The starting design is a nanobody that sits against a bacterial transcriptional activator domain-containing protein from Rhizocola hellebori, touching it with all three CDRs and part of the framework. All structures and outcomes described here are computed, and none has been measured in an experiment. Residues are numbered sequentially along each chain, not by an antibody scheme.

The target sequence, possibly one domain of the protein, is: MDAEELGHALASNFHDDLLPELADEDWLCNEAEWFRQLRLHALESLSERLTHAGWFGAAVDVAMRAVRVDPFRESAHQTLIQAYLAEGNQLAAQRQYQSYRDILHREMGLQPTDRLTQLLAAA

The starting nanobody is: QVQLVESGGGLVQAGGSLRLSCAASGSIVRFNYIGWYRQAPGKERELVAAIRGEGEINYADSVKGRFTISRDNAKNTVYLQMNSLKPEDTAVYYCNFMRIGALGGPPGYVRYWGKGTPVTVSS

The two are predicted to dock like this:
């Protein structure tokens, strides 16, 4: 299965609450979390491959989906920032970092790691 | 709805140790962010320790090396081992669990707080 097929399937169809009334709540939560993690990893990998192939618009779109799934996941924001930087969109990359920093601080009391600031500085 | 009950707080001499527990009424596997926060009288609530998605652990600088956060999914319990306690650690300690939805519905996450367990460190 190539990354394009995987990305399309995962981006379009996965939900974390498919059978809320039928299964053991613990079992259903475990399956939903496993699918969520699988979807996140697949979206990030697809975006990275699209970025390397020069398909920046698609890379951004796929990475934005990962950010929407988990707005507190640093690797999703990093993937989106990398796609913006490869596209030459410095402003969008900076805005994405600031958005992540603000929500992470407000909701979790945390700061982004130095990996993101180093990424922005190297571009 | 998940109910969180903290325990293990109390009065302790400086240099002593306490272990806080946060027992959940349901499965904790569904939560992507689990943490301990504290609030001293007249101060804002601050992060103490967090376990983020995929197991990343973060500590406030003031507690690094002294406190250890851990989780036991089978017992639906999160722990904070607090060693080498200082009077500055005196606060009400709260556990917090956050689940981030796969589709990012409003507000994009569900967050639960415990009622708190007071910790007093005497000099």
């Amino acid at each position: 299965m190539d990354a394009e097929e995987l990305g399309h399937a995962l981006a379009s169809n996965f939900h974390d609450d498919l059978l809320p009334e039928l299964a053991d709540e613990d079992w259903l939560c475990n399956e939903a979390e496993w699918f969520r993690q699988l979807r996140l990893h697949a979206l990030e990998s697809l975006s990275e491959r699209l970025t390397h192939a020069g398909w920046f618009g698609a890379a951004v779109d796929v990475a934005m989906r990962a950010v929407r799934v988990d707005p507190f996941r640093e690797s999703a924001h990093q993937t989106l920032i990398q796609a913006y930087l490869a596209e030459g969109n410095q402003l969008a990359a900076q805005r994405q970092y600031q958005s992540y920093r603000d929500i992470l601080h407000r909701e979790m009391g945390l700061q982004p790691t130095d990996r993101l600031t180093q990424l922005l500085a190297a571009a | 709805q998940v109910q969180l009950v903290e325990s293990g707080g109390g009065l302790v001499q400086a240099g002593g140790s306490l272990r806080l527990s946060c027992a959940a009424s349901g499965s904790i596997v569904r939560f992507n962010y689990i943490g301990w926060y504290r609030q001293a009288p007249g101060k804002e609530r601050e992060l103490v320790a967090a376990i983020r998605g995929e197991g990343e652990i973060n500590y406030a600088d003031s507690v690094k090396g002294r406190f250890t956060i851990s989780r036991d999914n089978a017992k639906n319990t999160v722990y904070l081992q607090m060693n080498s306690l200082k009077p500055e650690d005196t606060a009400v300690y709260y556990c917090n669990f956050m689940r981030i939805g796969a589709l990012g519905g409003p507000p994009g996450y569900v967050r639960y707080w415990g009622k708190g367990t007071p910790v007093t460190v005497s000099s």

Binder Y33, M98, I100 and Y109 gather around F72 in a target loop. On a nearby target helix, E107 pairs with binder R111, and just past that helix, L110 lies against binder L47, R52 and N58. CDR1 reaches the target's D26, C29, N30 and E33. Each variant is built on the best design so far, called the reference, and compared with it.

The first variant changes Y to G at position 33 in CDR1. The tyrosine hydrogen-bonds to the target's D70 and to the backbone of F72 and R73, and rests against F72 and M108. Computed binding goes down, and the variant cannot be placed with confidence. Glycine has no side chain, so it probably leaves both a gap and unmet polar partners.

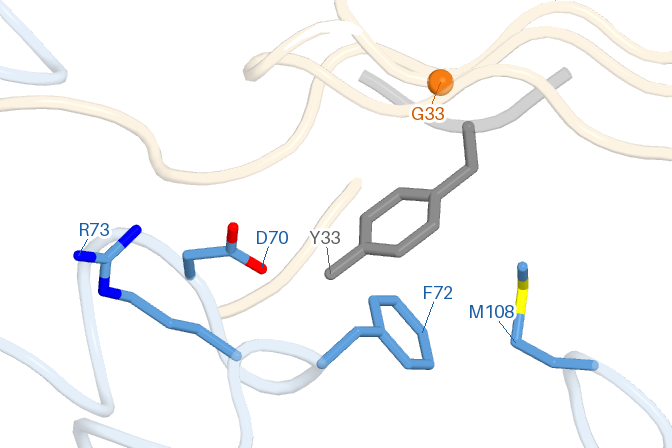
Y to G at binder position 33 beside target D70, F72, R73 and M108, with the old side chain in gray, the new residue in orange and the target's residues in blue. Each close-up shows one of several predicted models, with close polar atoms joined by dashes; the description keeps to bonds found in a majority of the models.

Next, I becomes F at position 100 in CDR3, where the isoleucine lies against target D70 and F72. Predicted affinity is lower, again without a reliable binding geometry. Both side chains are hydrophobic, which suggests that the difficulty is the size or shape of the ring.

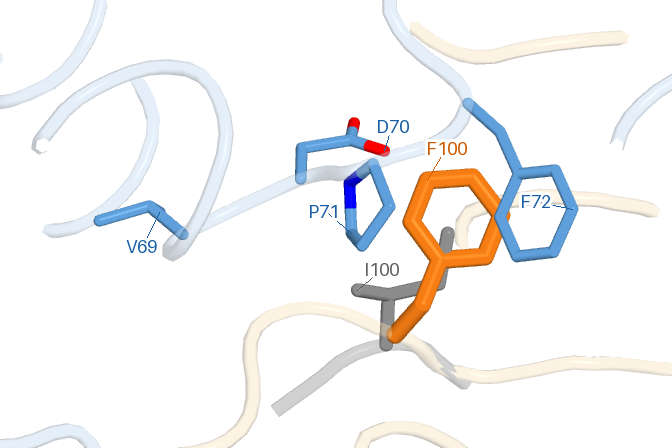
I to F at position 100, with the variant laid onto the earlier design's pose, near target V69, D70, P71 and F72.

Three substitutions then come together: Y to H at position 33, N to M at position 58 and A to Y at position 102. The tyrosine holds the target's D70–R73 loop, the asparagine touches target L110, and the alanine has no regular partner. Computed binding goes down. The model settles on no dependable pose, and the loss cannot be assigned to any one of the three.

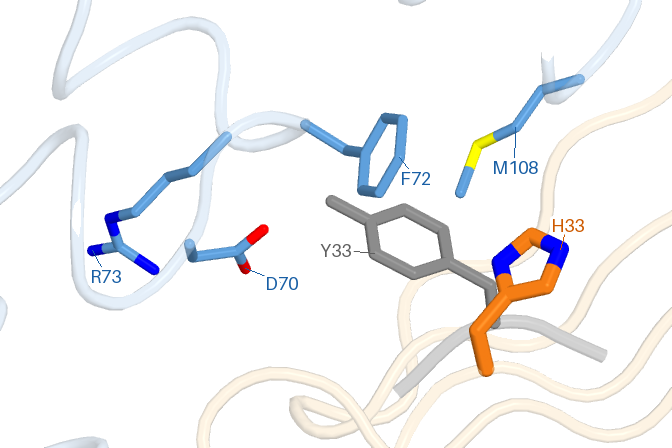
Y to H at position 33, shown with target D70, F72, R73 and M108.

The following variant changes I to S at position 28, a CDR1 residue with no lasting target contact. Predicted affinity is higher, and this becomes the reference. The nanobody shifts, and the backbone of S28 hydrogen-bonds to target E33. Binder S27 also bonds to E33 and binder F31 settles against E33 and W34, while CDR1 gives up its packing on target D26, C29 and N30. Since the new bond at position 28 uses the backbone, the small polar residue probably helps by letting the loop sit differently.

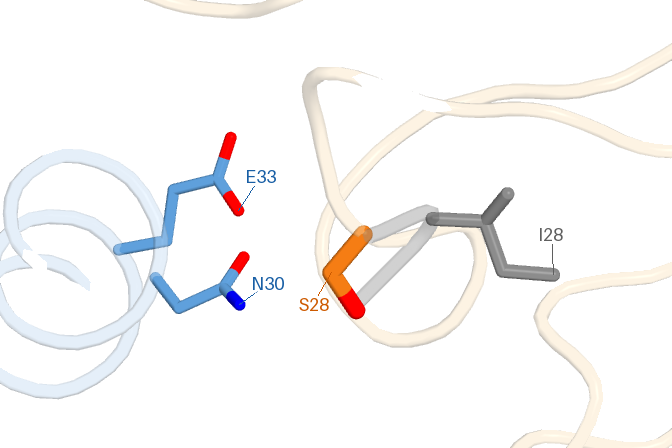
I to S at position 28, with the old binder laid onto the new pose, near target N30 and E33.

At the far end of CDR3, R is changed to Y at position 111. The arginine lies against target E107, forms a salt bridge with it and hydrogen-bonds to its backbone. Computed binding goes down sharply, and no trustworthy pose emerges. A neutral ring cannot replace the charge pair, which is the likely cause.

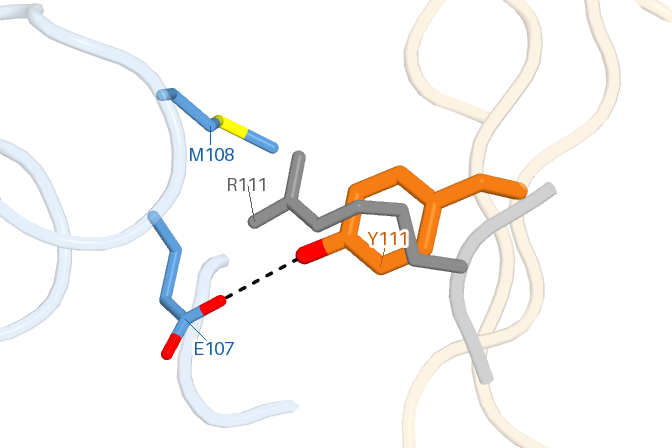
R to Y at position 111, beside target E107 and M108.

Nearby, Y is changed to I at position 109. This CDR3 tyrosine contacts target F72 and E107 and hydrogen-bonds to the latter. The variant's predicted affinity is lower. Isoleucine still touches both residues but has no hydroxyl for the bond, and CDR1 loses its hydrogen bonds to target R36 and one contact with E33. Hydrophobic contact alone appears to be insufficient here.

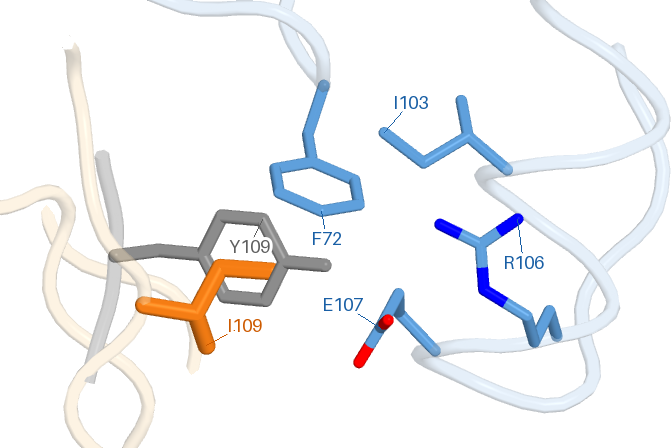
Y to I at position 109, among target F72, I103, R106 and E107.

Another variant changes A to I at position 102 in CDR3, where the alanine makes no consistent contact. Computed binding goes up, so the isoleucine is carried forward. It reaches A32 and E33 on a target helix, and binder Y109 gains a contact with target P71. The larger aliphatic side chain plausibly covers surface that alanine is too short to reach.

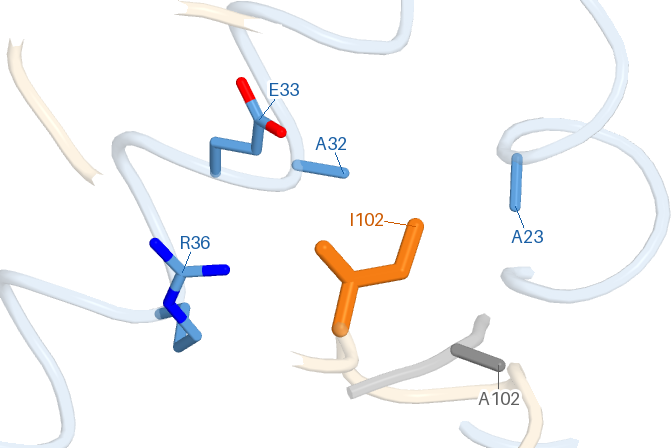
A to I at position 102, with the old binder laid onto the new pose, near target A23, A32, E33 and R36.

The next variant combines S to I at position 28 with Y to W at position 109. The serine's backbone bonds to target E33, while the tyrosine touches target P71, F72, I103 and E107 and bonds to E107. Predicted affinity is lower. Tryptophan keeps most of the packing but loses P71 and the hydrogen bond. The pose also shifts, with CDR1 losing contacts at target E33 and W34 and returning toward D26 and C29. That movement largely undoes the earlier effect of serine, although either substitution could contribute to the loss.

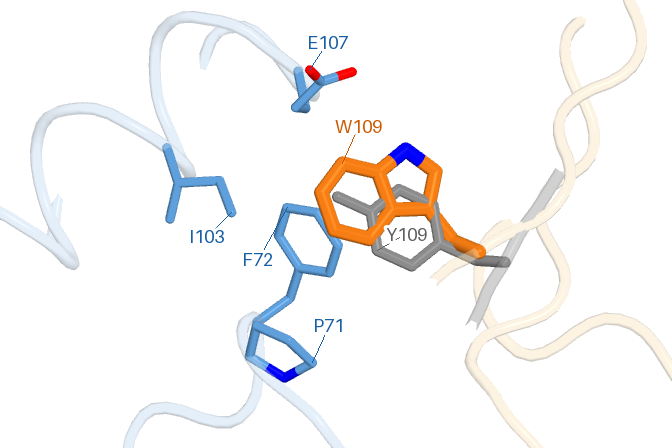
Y to W at position 109, with the old binder laid onto the new pose, among target P71, F72, I103 and E107.

R is then changed to G at position 111, where the arginine holds both the carboxylate and the backbone of target E107. Computed binding goes down by a large margin, leaving the pose uncertain. A bulky neutral residue and a minimal one have now fared alike, which points to the missing positive charge more than to size.

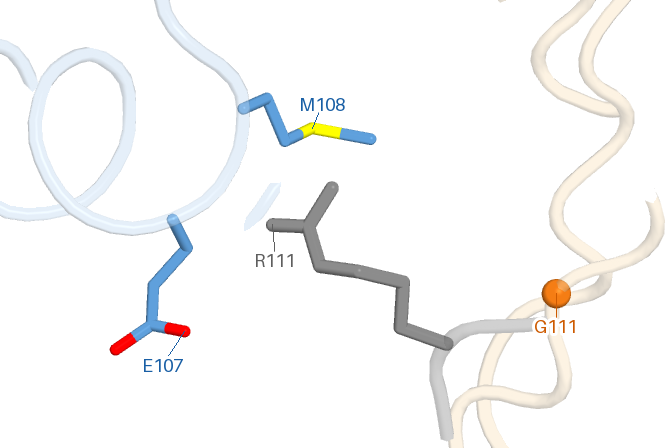
R to G at position 111, beside target E107 and M108.

A further variant changes I to K at position 100. In the reference, the isoleucine fits against target R36, D70 and F72, and its backbone bonds to R36. Predicted affinity is much lower. The lysine still touches R36 and bonds to the backbone of target V69, but leaves D70 and F72. The nanobody shifts, gaining contacts at target M108 and G109 while CDR1 loses hydrogen bonds to E33 and R36. A flexible, charged chain seems a poor substitute for compact packing on F72.

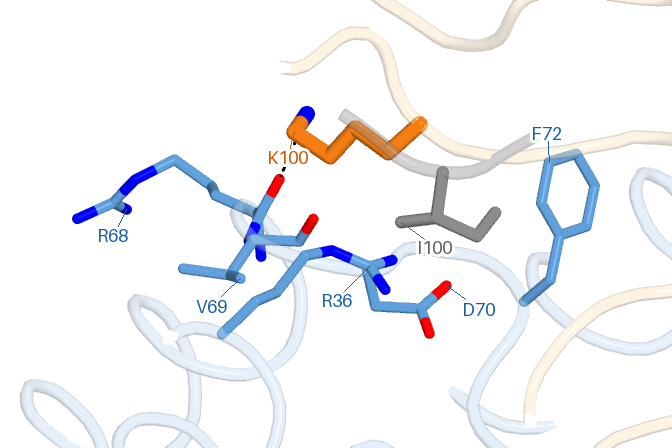
I to K at position 100, near target R36, R68, V69, D70 and F72.

Two CDR3 substitutions follow, M to L at position 98 and I to V at position 102. The methionine rests on target F72 and M108, and the isoleucine on target A32 and E33. Computed binding goes up, and both pass into the reference. Each new residue keeps the same partners, and binder Y33 loses its bond to the backbone of target R73. The contacts do not explain the gain, and neither substitution can be credited alone.

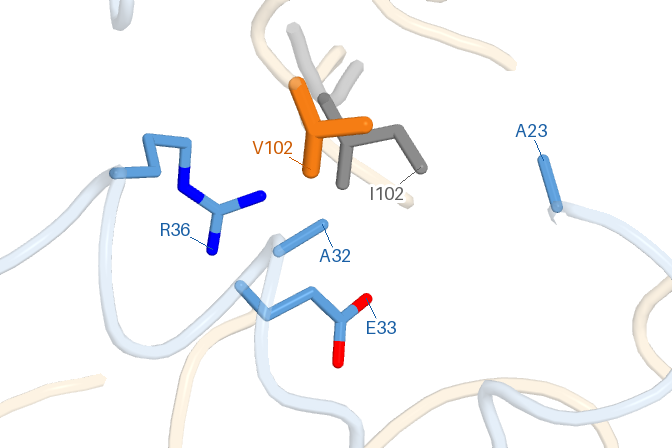
I to V at position 102, near target A23, A32, E33 and R36.

Position 33 is next changed from Y to R. The tyrosine here bonds to target D70 and lies against D70, F72 and M108. Predicted affinity is lower. Arginine forms a salt bridge with D70, bonds to the backbone of F72 and still touches F72 and M108, while binder Y109 loses target P71. These contacts look reasonable and offer no clear cause, though a ring may fit the site better than a long, flexible chain.

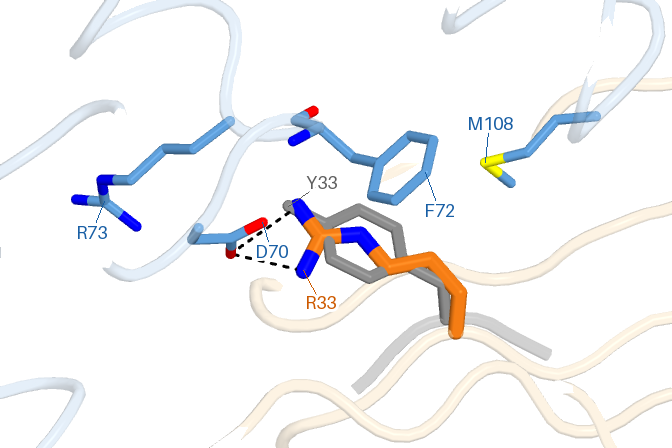
Y to R at position 33, beside target D70, F72, R73 and M108.

I is then changed to W at position 100, where the isoleucine contacts target R36, D70 and F72. Computed binding goes down steeply. The tryptophan bonds to D70 and touches D70, F72 and M108, but loses R36. Binder Y33 loses its own bond to D70, and CDR1 loses backbone bonds to target E33 and R36. As may be true of phenylalanine, the large ring probably crowds a tight site at its neighbours' expense.

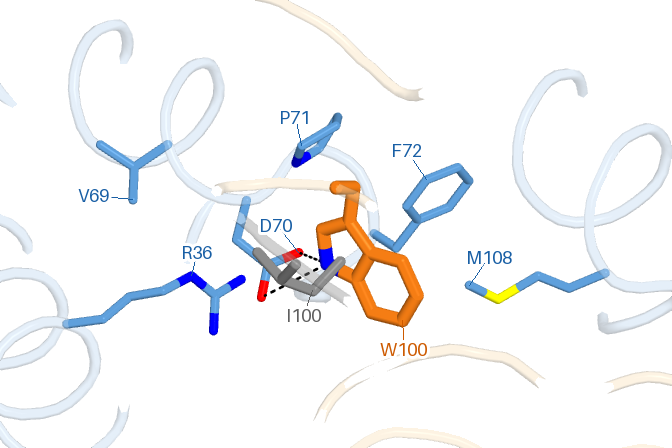
I to W at position 100, among target R36, V69, D70, P71, F72 and M108.

The next pairing is L to V at position 103 with Y to R at position 109. The leucine touches target H15, and the tyrosine spans target P71, F72, I103 and E107, with a bond to E107. Predicted affinity is far lower. Valine only grazes target R39, while arginine retains just F72 and comes close to the target's positively charged R106. Lost packing and charge repulsion are both plausible causes, but the two substitutions are not separated.

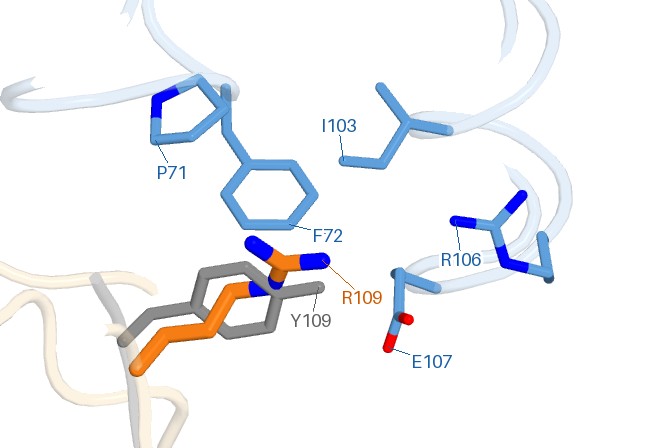
Y to R at position 109, among target P71, F72, I103, R106 and E107.

Another variant makes three substitutions: F to Y at position 31, Y to H at position 33 and R to K at position 111. The phenylalanine lies on target E33, W34 and Q37, with a backbone bond to R36. The tyrosine contacts target D70, F72 and M108, and the arginine pairs with target E107. Computed binding goes up, and all three are kept. The new residues preserve these partners, including the hydrogen bond to D70 and the salt bridge to E107. Elsewhere, binder A50 meets target L110, binder E56 forms a salt bridge with target R115, and binder Y109 loses target P71. The added contacts may account for the gain, but no single substitution is isolated. Histidine at position 33 also appears in the earlier triple variant that loses ground, so that result may reflect its companion substitutions or the different background.

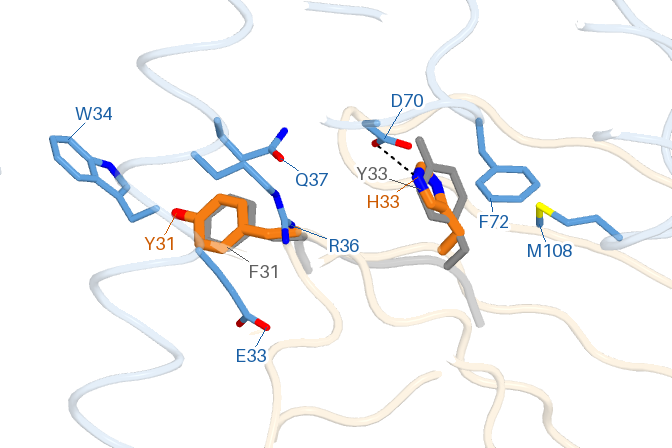
F to Y at position 31 and Y to H at position 33, with target E33, W34, R36, Q37, D70, F72 and M108.

This last variant is the best overall, with a confidently modelled interface and a predicted affinity far higher than that of the start. It differs from the starting nanobody by carrying S28, Y31, H33, L98, V102 and K111.

Its sequence is: QVQLVESGGGLVQAGGSLRLSCAASGSSVRYNHIGWYRQAPGKERELVAAIRGEGEINYADSVKGRFTISRDNAKNTVYLQMNSLKPEDTAVYYCNFLRIGVLGGPPGYVKYWGKGTPVTVSS

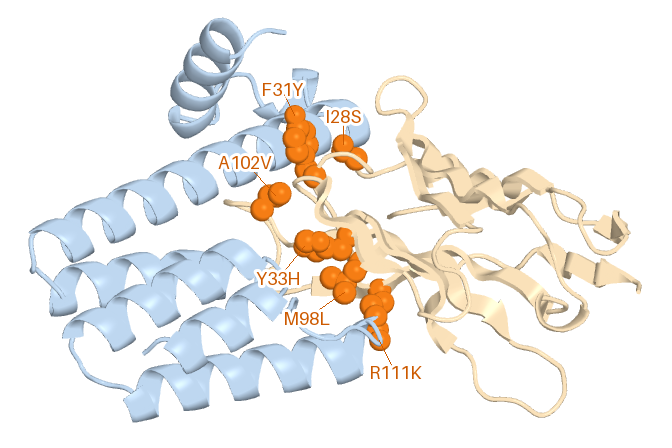
The whole final complex, with the target in pale blue, the binder in pale orange and the side chains that differ from the start as orange spheres.

Taken together, the predictions favor a binder that surrounds the target's F72 while holding E33 and R36 on one side and E107 on the other. Around F72, they favor isoleucine at binder position 100, a nonpolar residue such as leucine at 98, and a ring at 33 that can hydrogen-bond to target D70. Target E107 is best served by tyrosine at binder position 109 and a positive charge, arginine or lysine, at 111. Along the helix carrying target E33, the preferred binder residues are serine at 28, an aromatic at 31 and valine or isoleucine at 102. Framework and CDR2 contacts around target L110 complete the interface.

The predictions disfavor large rings or lysine at binder position 100, neutral residues at 111, glycine or arginine at 33, and replacements at 109 that give up the hydrogen bond to target E107. They also caution against valuing a new hydrogen bond or salt bridge on its own, since several variants make one and still have lower predicted affinity.